# Mutations in a minibinder against a DUF402 domain-containing protein

The target was a DUF402 domain-containing protein from Mycobacteriaceae.

Target sequence: MNQSDDAGRLADNWYFWSATSGLTSIDAWVQADGELRFLSDEYSVHLRHTEDWWVIDTVDDRGQLRENVAKFSSLELAEKFLIWQWSFAARNVLRLTPLGPDFYARGIDSAVEAVAIDAGTYEVRLGTEHAVLMEPSATIFSHLMSKSVGEIDAIVKVGITEPRPNSNQ

Starting minibinder sequence: MESFAEFLRRLSSNEDPPFALRLILADVAWFLEYVIEEAQNGGSKARVRRLRKDLKFFIKYELVDYLR

Folding the sequences together gives this model.
């Protein structure tokens, strides 16, 4: 598959999870310079490719830009992180148990090498893929790196059900 | 009595706080609870110290930065 399929899948996930989280004015597009934008009324994610890194910046409800929140060696790796992060927020709104603690409790995955860059920030490496993340995300993501996007999608949807009126019970 | 982690979880699942803050508080809630539990249930001194440092850095970079 090509990168347009990956970007489309990522946009679909943004629409789904941000709507589930109660965000509004949801949009996604590619800037003229190639930067991916995932927008809403009070939270936005910018995904840019620079110097062989895919870098995440965020914009909060006050318009405050946070640069270099995380970075990834590939678009697919960044996609895994964003789906995980967006679904975590949505699951919290739905009052579902967070999935990260079980992964965190395992410690860094045995196939993954982790190197401290700064207090609380680590580079995690699996083969040629690598990411720079703050804990607890570094440990959690070490368990996600080897999974496919499809596997992650299935994991984050555990326990998700459509709300319905309680009129027939 | 509601613990501090339970309070943060409850606040973060409410739609009233801004999304960015809710995301931060949701992470603080479980991470704090995890670190406290490890400290109380016999985690090694080195592990508990490492976890406390990671939690402290997370709070500084996420929560304190958001609130300034």
């Amino acid at each position: 598959m090509n990168q347009s399929d990956d970007a489309g899948r990522l946009a679909d996930n943004w629409y789904f999870w941000s709507a589930t989280s109660g965000l509004t004015s949801i949009d996604a597009w590619v800037q003229a310079d190639g930067e991916l934008r995932f927008l809403s009324d009070e939270y936005s994610v910018h995904l840019r490719h620079t110097e062989d890194w895919w870098v995440i910046d965020t914009v909060d409800d006050r318009g405050q830009l946070r640069e270099n929140v995380a970075k990834f060696s590939s678009l697919e790796l960044a996609e895994k992180f964003l789906i995980w992060q967006w679904s975590f927020a949505a699951r919290n709104v739905l009052r579902l148990t967070p999935l990260g603690p079980d992964f965190y409790a395992r410690g860094i995955d045995s196939a993954v090498e982790a190197v401290a860059i700064d207090a609380g920030t680590y580079e995690v490496r699996l083969g040629t893929e690598h990411a720079v993340l703050m804990e607890p995300s570094a440990t959690i993501f070490s368990h996600l790196m080897s999974k496919s996007v499809g596997e992650i999608d299935a994991i984050v949807k555990v326990g998700i059900t459509e709300p319905r009126p309680n009129s027939n019970q | 009595m509601e613990s501090f982690a339970e309070f943060l979880r409850r606040l973060s699942s409410n739609e009233d706080p801004p999304f960015a803050l809710r995301l931060i508080l949701a992470d603080v809630a479980w991470f704090l609870e995890y670190v406290i539990e490890e400290a109380q249930n016999g985690g090694s001194k080195a592990r508990v110290r490492r976890l406390r440092k990671d939690l402290k850095f997370f709070i500084k970079y996420e929560l304190v930065d958001y609130l300034r």

All structures and effects described here were computed from predictions of the binding interface, not measured.

## The target's loops and the Asn92 region

The first candidate carried Phe57Asn in binder helix 3, where phenylalanine had rested against target Ala119, Gly120 and Met134. Predicted binding was essentially unchanged, so the starting design remained the template, the best design so far on which each candidate was built. Asparagine hardly reached these residues, suggesting that the ring contributed little.

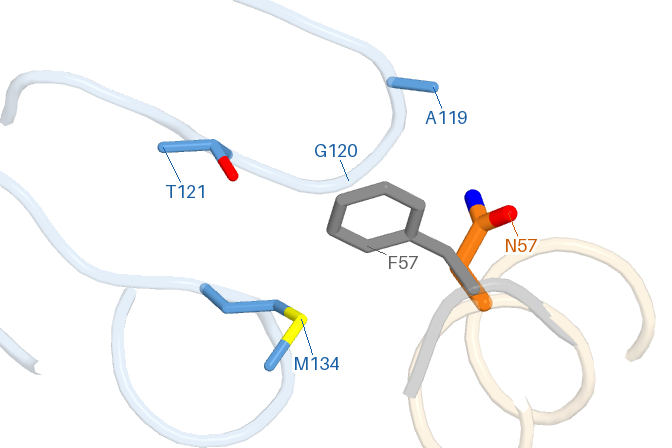
Phe57Asn beside target Ala119, Gly120 and Met134, with the old side chain gray, the new one orange and target residues blue. Each close-up shows one of several predicted models, with close polar atoms joined by dashes; some don't hold up in repeat predictions, and the text doesn't count them.

Ala26Leu and Asp27Val in helix 2 were next combined with Phe57Tyr. Both helix 2 residues had touched target Phe88, and Ala26 also met Asn92. The predicted effect was strongly negative. Those contacts persisted and Val27 added target Pro136, but Tyr57 kept only Ala119, and binder Phe19 lost its backbone hydrogen bond to target Glu42. The new side chains may have displaced helix 2, though no mutation could be singled out.

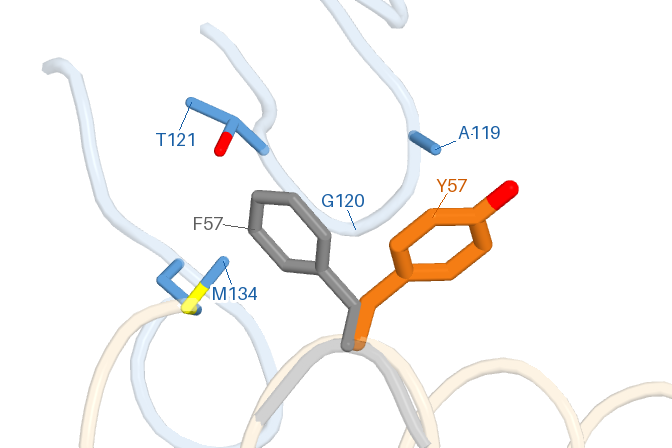
Phe57Tyr beside target Ala119, Gly120 and Met134.

Ser13Asn altered a helix 1 residue lying against target Asn92 and Arg95. This candidate was predicted to bind about as well as the template. Asparagine hydrogen-bonded to Asn92 but no longer nestled against it, perhaps an even exchange.

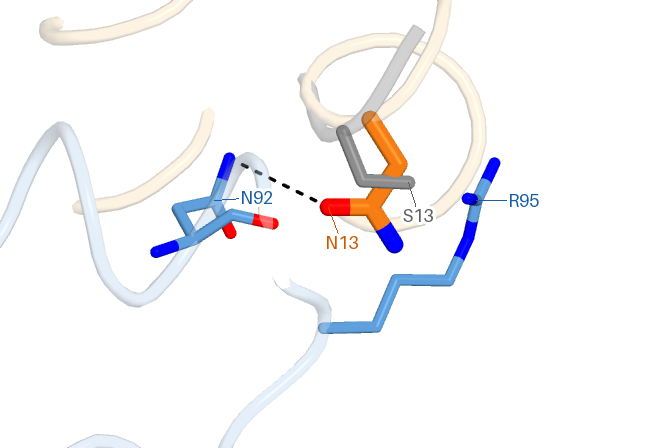
Ser13Asn beside target Asn92 and Arg95.

Pro18Arg, Tyr34Phe and Glu62Asp came together. Pro18, in a binder loop, had touched target Asp61; Tyr34 had met Tyr104 and Ala105; and Glu62 had contacted Met134 and formed a salt bridge with Arg66. A much weaker binder was expected. Phe34 preserved its contacts, while Asp62 kept only the salt bridge. Arg18 lay near target Arg62, and binder Phe19's backbone bond moved from Glu42 to Asp61, so repulsion and a rearranged loop were plausible causes.

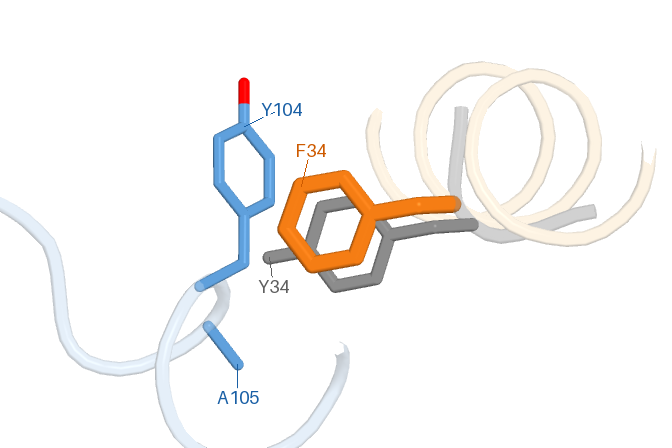
Tyr34Phe beside target Tyr104 and Ala105.

Tyr66Gln removed a helix 3 ring that had leaned on target Asp60 and Arg62 and hydrogen-bonded to Asp61. The candidate was predicted to bind worse. Glutamine bonded to Asp60 and retained a backbone bond to Arg62, but apparently could not replace the ring's broad contact with this loop.

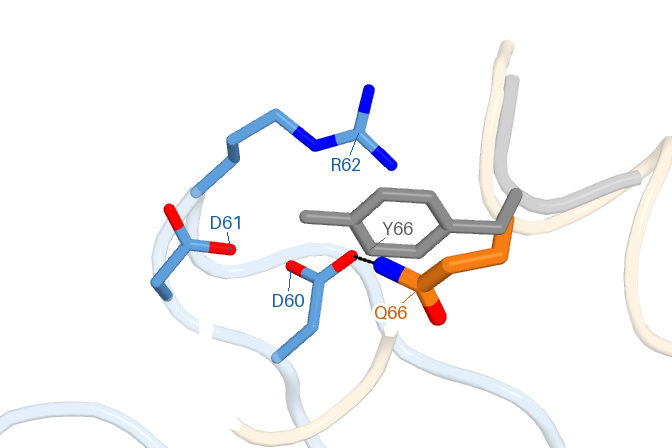
Tyr66Gln beside target Asp60, Asp61 and Arg62.

Ser13His changed the serine adjoining target Asn92 and Arg95. The predicted effect was positive, and this candidate became the template. Histidine hydrogen-bonded to Asn92, as asparagine had, but also stayed snug against both target residues. That combination probably explained the gain.

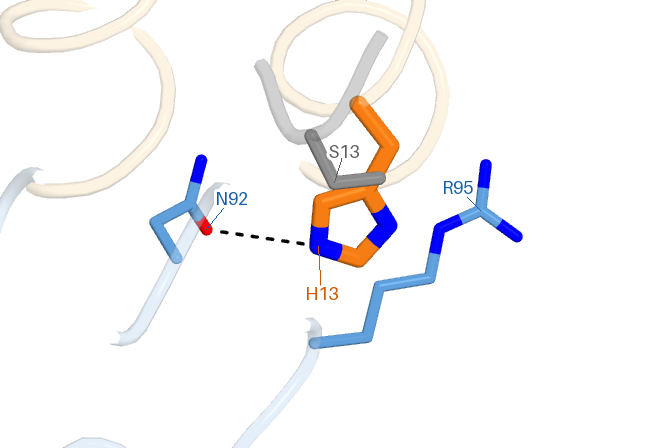
Ser13His beside target Asn92 and Arg95.

## Helix 2 and its flanking contacts

The next candidate combined Ala20Leu, Ala26Val and Tyr66Leu. Ala20 had grazed target Asp60 and Asp61, Ala26 had met Phe88 and Asn92, and Tyr66 had covered the Asp60–Arg62 loop. It was expected to be a weaker binder. Leu20 reached target Tyr43 and Asp60, and Val26 kept its partners, but Leu66 almost lost contact. This again suggested a role for the tyrosine, without isolating it.

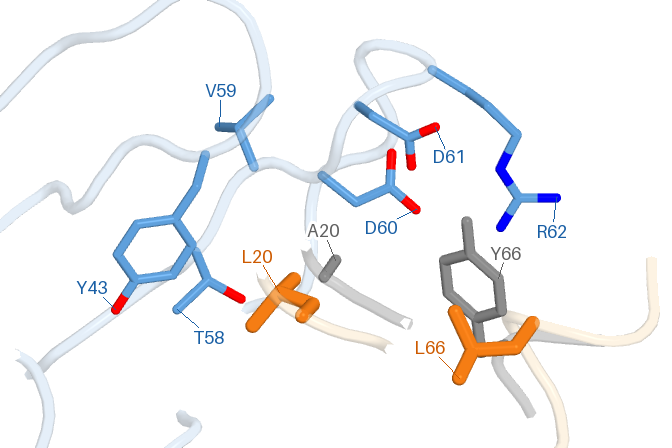
Tyr66Leu and Ala20Leu near target Tyr43, Asp60, Asp61 and Arg62.

Phe57Arg put a charge in place of the ring beside target Ala119, Gly120 and Met134. The predicted effect was neutral. Arginine gave up Met134 but hydrogen-bonded to the Ala119 backbone, consistent with a tolerant position.

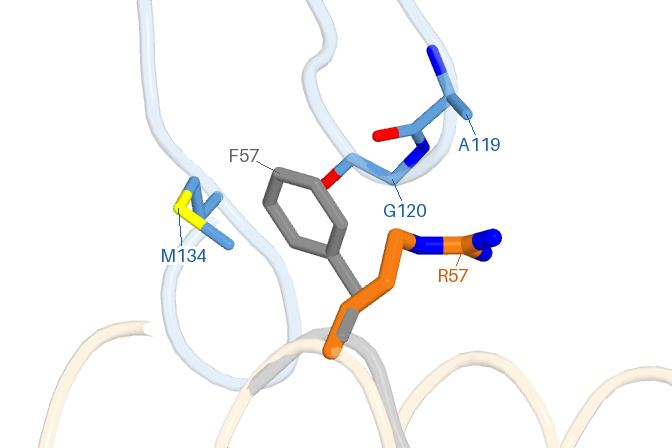
Phe57Arg beside target Ala119, Gly120 and Met134.

Phe19Arg, Arg22His and Trp30Met all fell in helix 2. Phe19 had occupied a pocket formed by target Ser21, Leu23, Glu42, Tyr43 and Ala89; Arg22 had skimmed Asn92 and Val93; and Trp30 had spanned Phe88, Pro101, Tyr104, Pro136 and Ile140. Far worse binding was predicted. The binder could not be placed reliably, leaving no new contacts to interpret. A charge in a partly hydrophobic pocket and loss of the large indole ring were both possible causes.

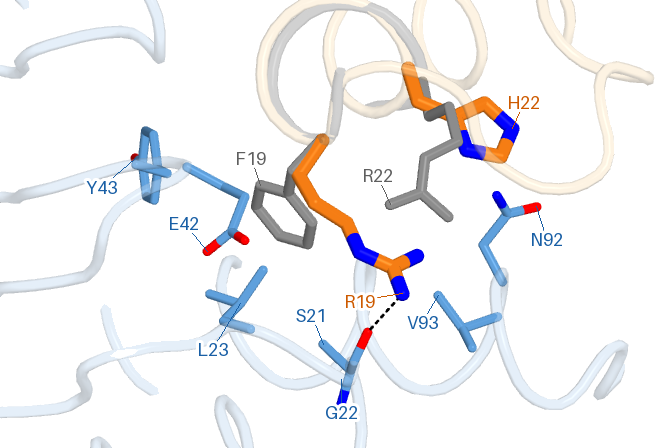
Phe19Arg and Arg22His near target Leu23, Glu42, Tyr43, Asn92 and Val93.

Pro18Arg was then joined by Ala26Tyr and Phe31Met. Pro18 had adjoined target Asp61, Ala26 had met Phe88 and Asn92, and Phe31 had touched Tyr104 and Pro136. The predicted effect was negative. Tyr26 reached target Pro98 and bonded to the Leu96 backbone, but Met31 lost Tyr104. Arg18 again approached target Arg62, and Phe19's backbone bond again shifted to Asp61. These disturbances may have outweighed the additions.

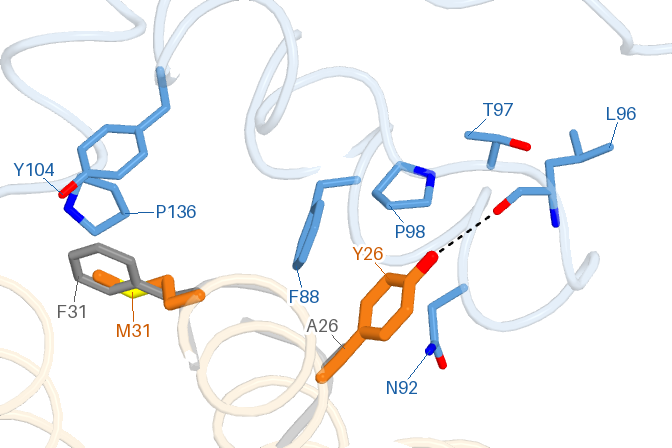
Ala26Tyr and Phe31Met near target Phe88, Asn92, Leu96, Pro98, Tyr104 and Pro136.

Phe19Thr, Leu51Phe and Asp65Asn changed, respectively, the pocket residue, a contact with target Tyr104 and a salt bridge to target Arg66. This candidate was expected to be a far weaker binder. Phe51 still met Tyr104, whereas Thr19 and Asn65 scarcely reached the target. Small, polar threonine probably left the pocket underfilled, though the other mutations may have contributed.

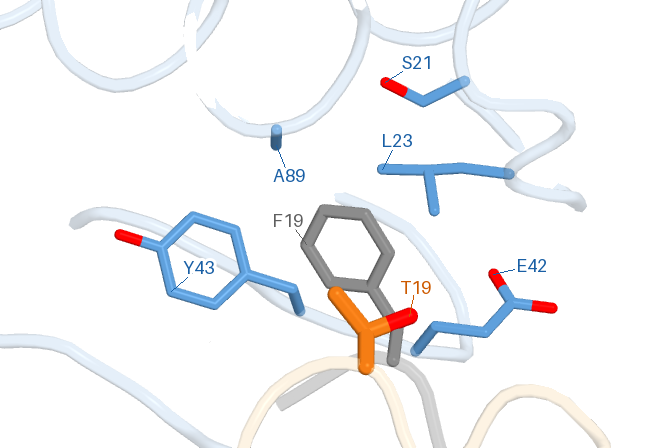
Phe19Thr beside target Ser21, Leu23, Glu42, Tyr43 and Ala89.

Trp30Ile alone replaced the indole lying among target Phe88, Pro101, Tyr104, Pro136 and Ile140. The predicted effect was large and negative. Isoleucine picked up Gly100 but lost Phe88 and Ile140, and binder Ser12, Leu23 and Ala26 also lost interactions. Hydrophobicity alone seemed insufficient at a site that suited tryptophan's breadth.

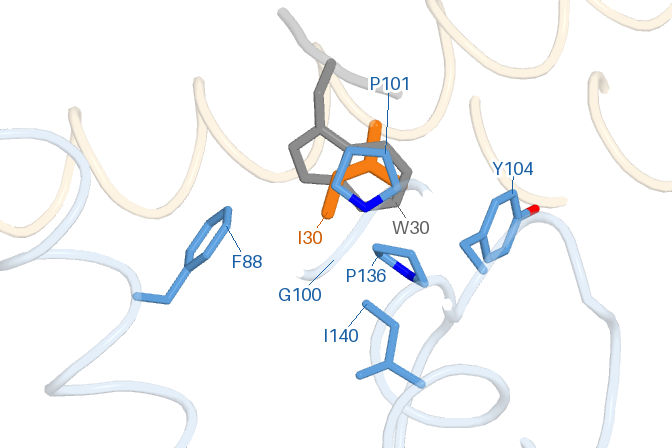
Trp30Ile among target Phe88, Gly100, Pro101, Tyr104, Pro136 and Ile140.

His13Tyr, Phe19Leu and Asp65Ser altered the histidine bonded to target Asn92, the pocket residue and the partner of target Arg66. Binding was predicted to be neither better nor worse. Tyr13 stayed against Asn92 and Arg95 without the hydrogen bond, and Ser65 replaced the salt bridge with a hydrogen bond. Leu19 retained target Leu23 and the backbone bond to Glu42, suggesting that the pocket did not require an aromatic ring.

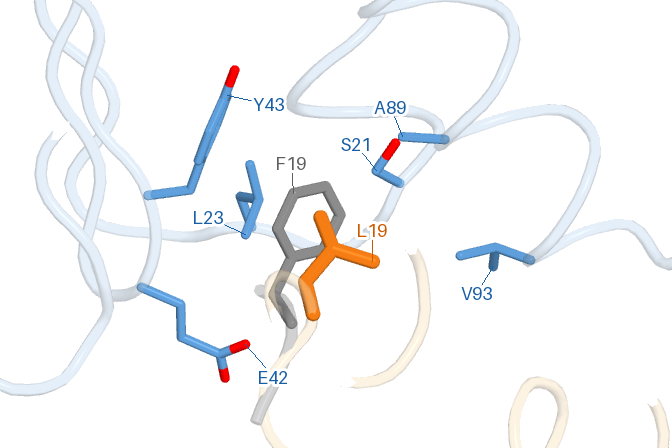
Phe19Leu beside target Leu23, Glu42, Tyr43 and Ala89.

Another candidate carried Ser12His, Phe19Met and Phe58Trp. Ser12 had hydrogen-bonded to target Asn92, Phe19 had filled the pocket, and Phe58 had rested on target Met134 and Pro136. It was predicted to bind much worse. Met19 kept much of the pocket contact and added target Trp86, but His12 had no stable partner and Trp58 only brushed the surface. Binder His13 also lost its Asn92 bond, so the damage may have arisen outside the pocket.

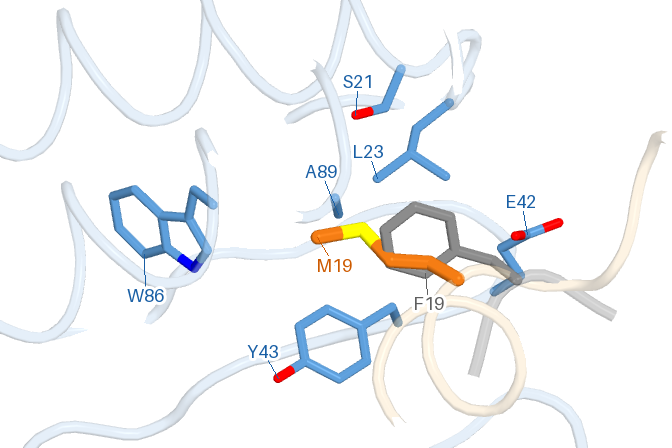
Phe19Met beside target Leu23, Glu42, Tyr43, Trp86 and Ala89.

## Helix 3 and the surface around target Met134

Phe19Leu in the pocket was also combined with Phe57Val and Tyr61Lys. Phe57 had touched target Ala119, Gly120 and Met134, while Tyr61 had lain against Arg66 and Met134. No appreciable change in binding was predicted. Leu19 behaved as before, Val57 kept only Ala119, and Lys61 retained Met134 and a backbone bond to Arg66. All three rings appeared replaceable in this combination.

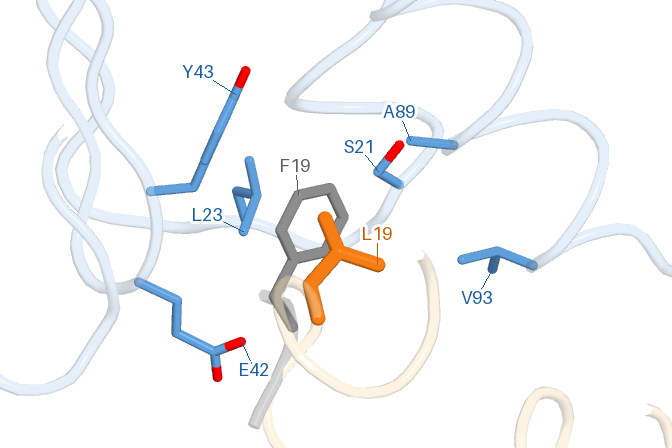
Phe19Leu near target Ser21, Leu23, Glu42 and Tyr43.

Asp54His, Tyr61Lys and Glu62Asn all lay in helix 3. Asp54 had sat against the similarly charged target Glu135, Tyr61 had touched Arg66 and Met134, and Glu62 had formed a salt bridge with Arg66. The candidate was expected to be a stronger binder and became the template. His54 contacted Glu135 and gained both close contact and a hydrogen bond with target Tyr122. Lys61 kept Met134, while Asn62 lost the salt bridge. Relief of repulsion and the new bond offered a likely explanation, although Asp54His was never tested alone.

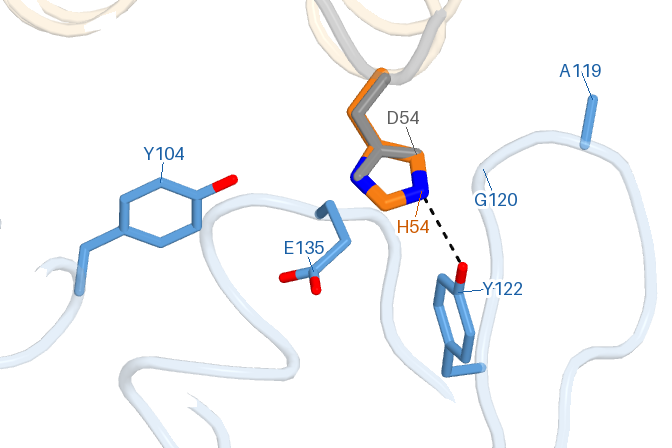
Asp54His beside target Tyr104, Tyr122 and Glu135.

His13Tyr, Phe57Asn and Asn62Tyr were made on this template. His13 had bonded to target Asn92, Phe57 had covered Asp118 to Gly120 and Met134, and Asn62 had hardly reached Met134. The predicted effect was negative. Tyr62 gained contact with Arg66 and Met134, but Tyr13 lacked the hydrogen bond, Asn57 kept only Ala119, and binder Ser12 and Asp65 lost backbone bonds to the target. Because His13Tyr and Phe57Asn had appeared in neutral candidates, either Tyr62 or the combined losses may have been responsible.

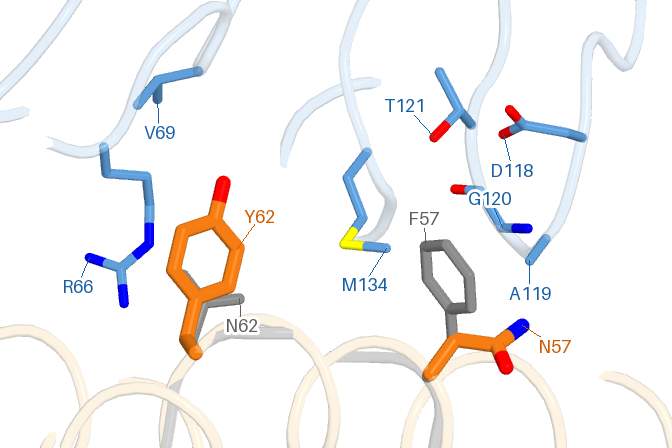
Phe57Asn and Asn62Tyr near target Arg66, Asp118, Ala119, Gly120 and Met134.

## The interface as a whole

The best design carried Ser13His, Asp54His, Tyr61Lys and Glu62Asn. It was predicted to bind better than the starting design, with a confidently modelled interface.

Final sequence: MESFAEFLRRLSHNEDPPFALRLILADVAWFLEYVIEEAQNGGSKARVRRLRKHLKFFIKKNLVDYLR

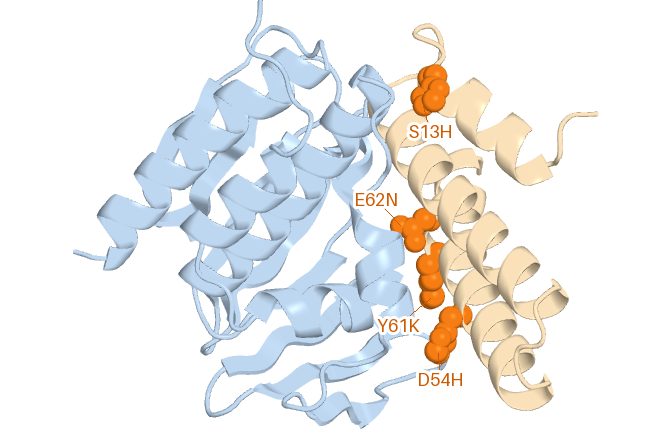
The final complex, with the target pale blue, the binder pale orange and side chains differing from the start as orange spheres.

The predictions favored two hydrophobic anchors on binder helix 2: tryptophan at position 30, reaching target Phe88 and Ile140, and phenylalanine or leucine at 19, beside target Leu23. Around them, they favored Ser12 and His13 hydrogen-bonding to target Asn92, and Tyr66 lying along the target's Asp60–Arg62 loop. Histidine at 54 appeared to suit target Tyr122 and Glu135, at least alongside Lys61 and Asn62, while position 57 accepted varied side chains.

The clearest changes to avoid were trading the rings of Trp30 or Tyr66 for smaller side chains. Combined mutations argued, less certainly, against polar or charged residues at 19, extra bulk at 12, 26 or 58, and like charges facing target Arg62 or Glu135.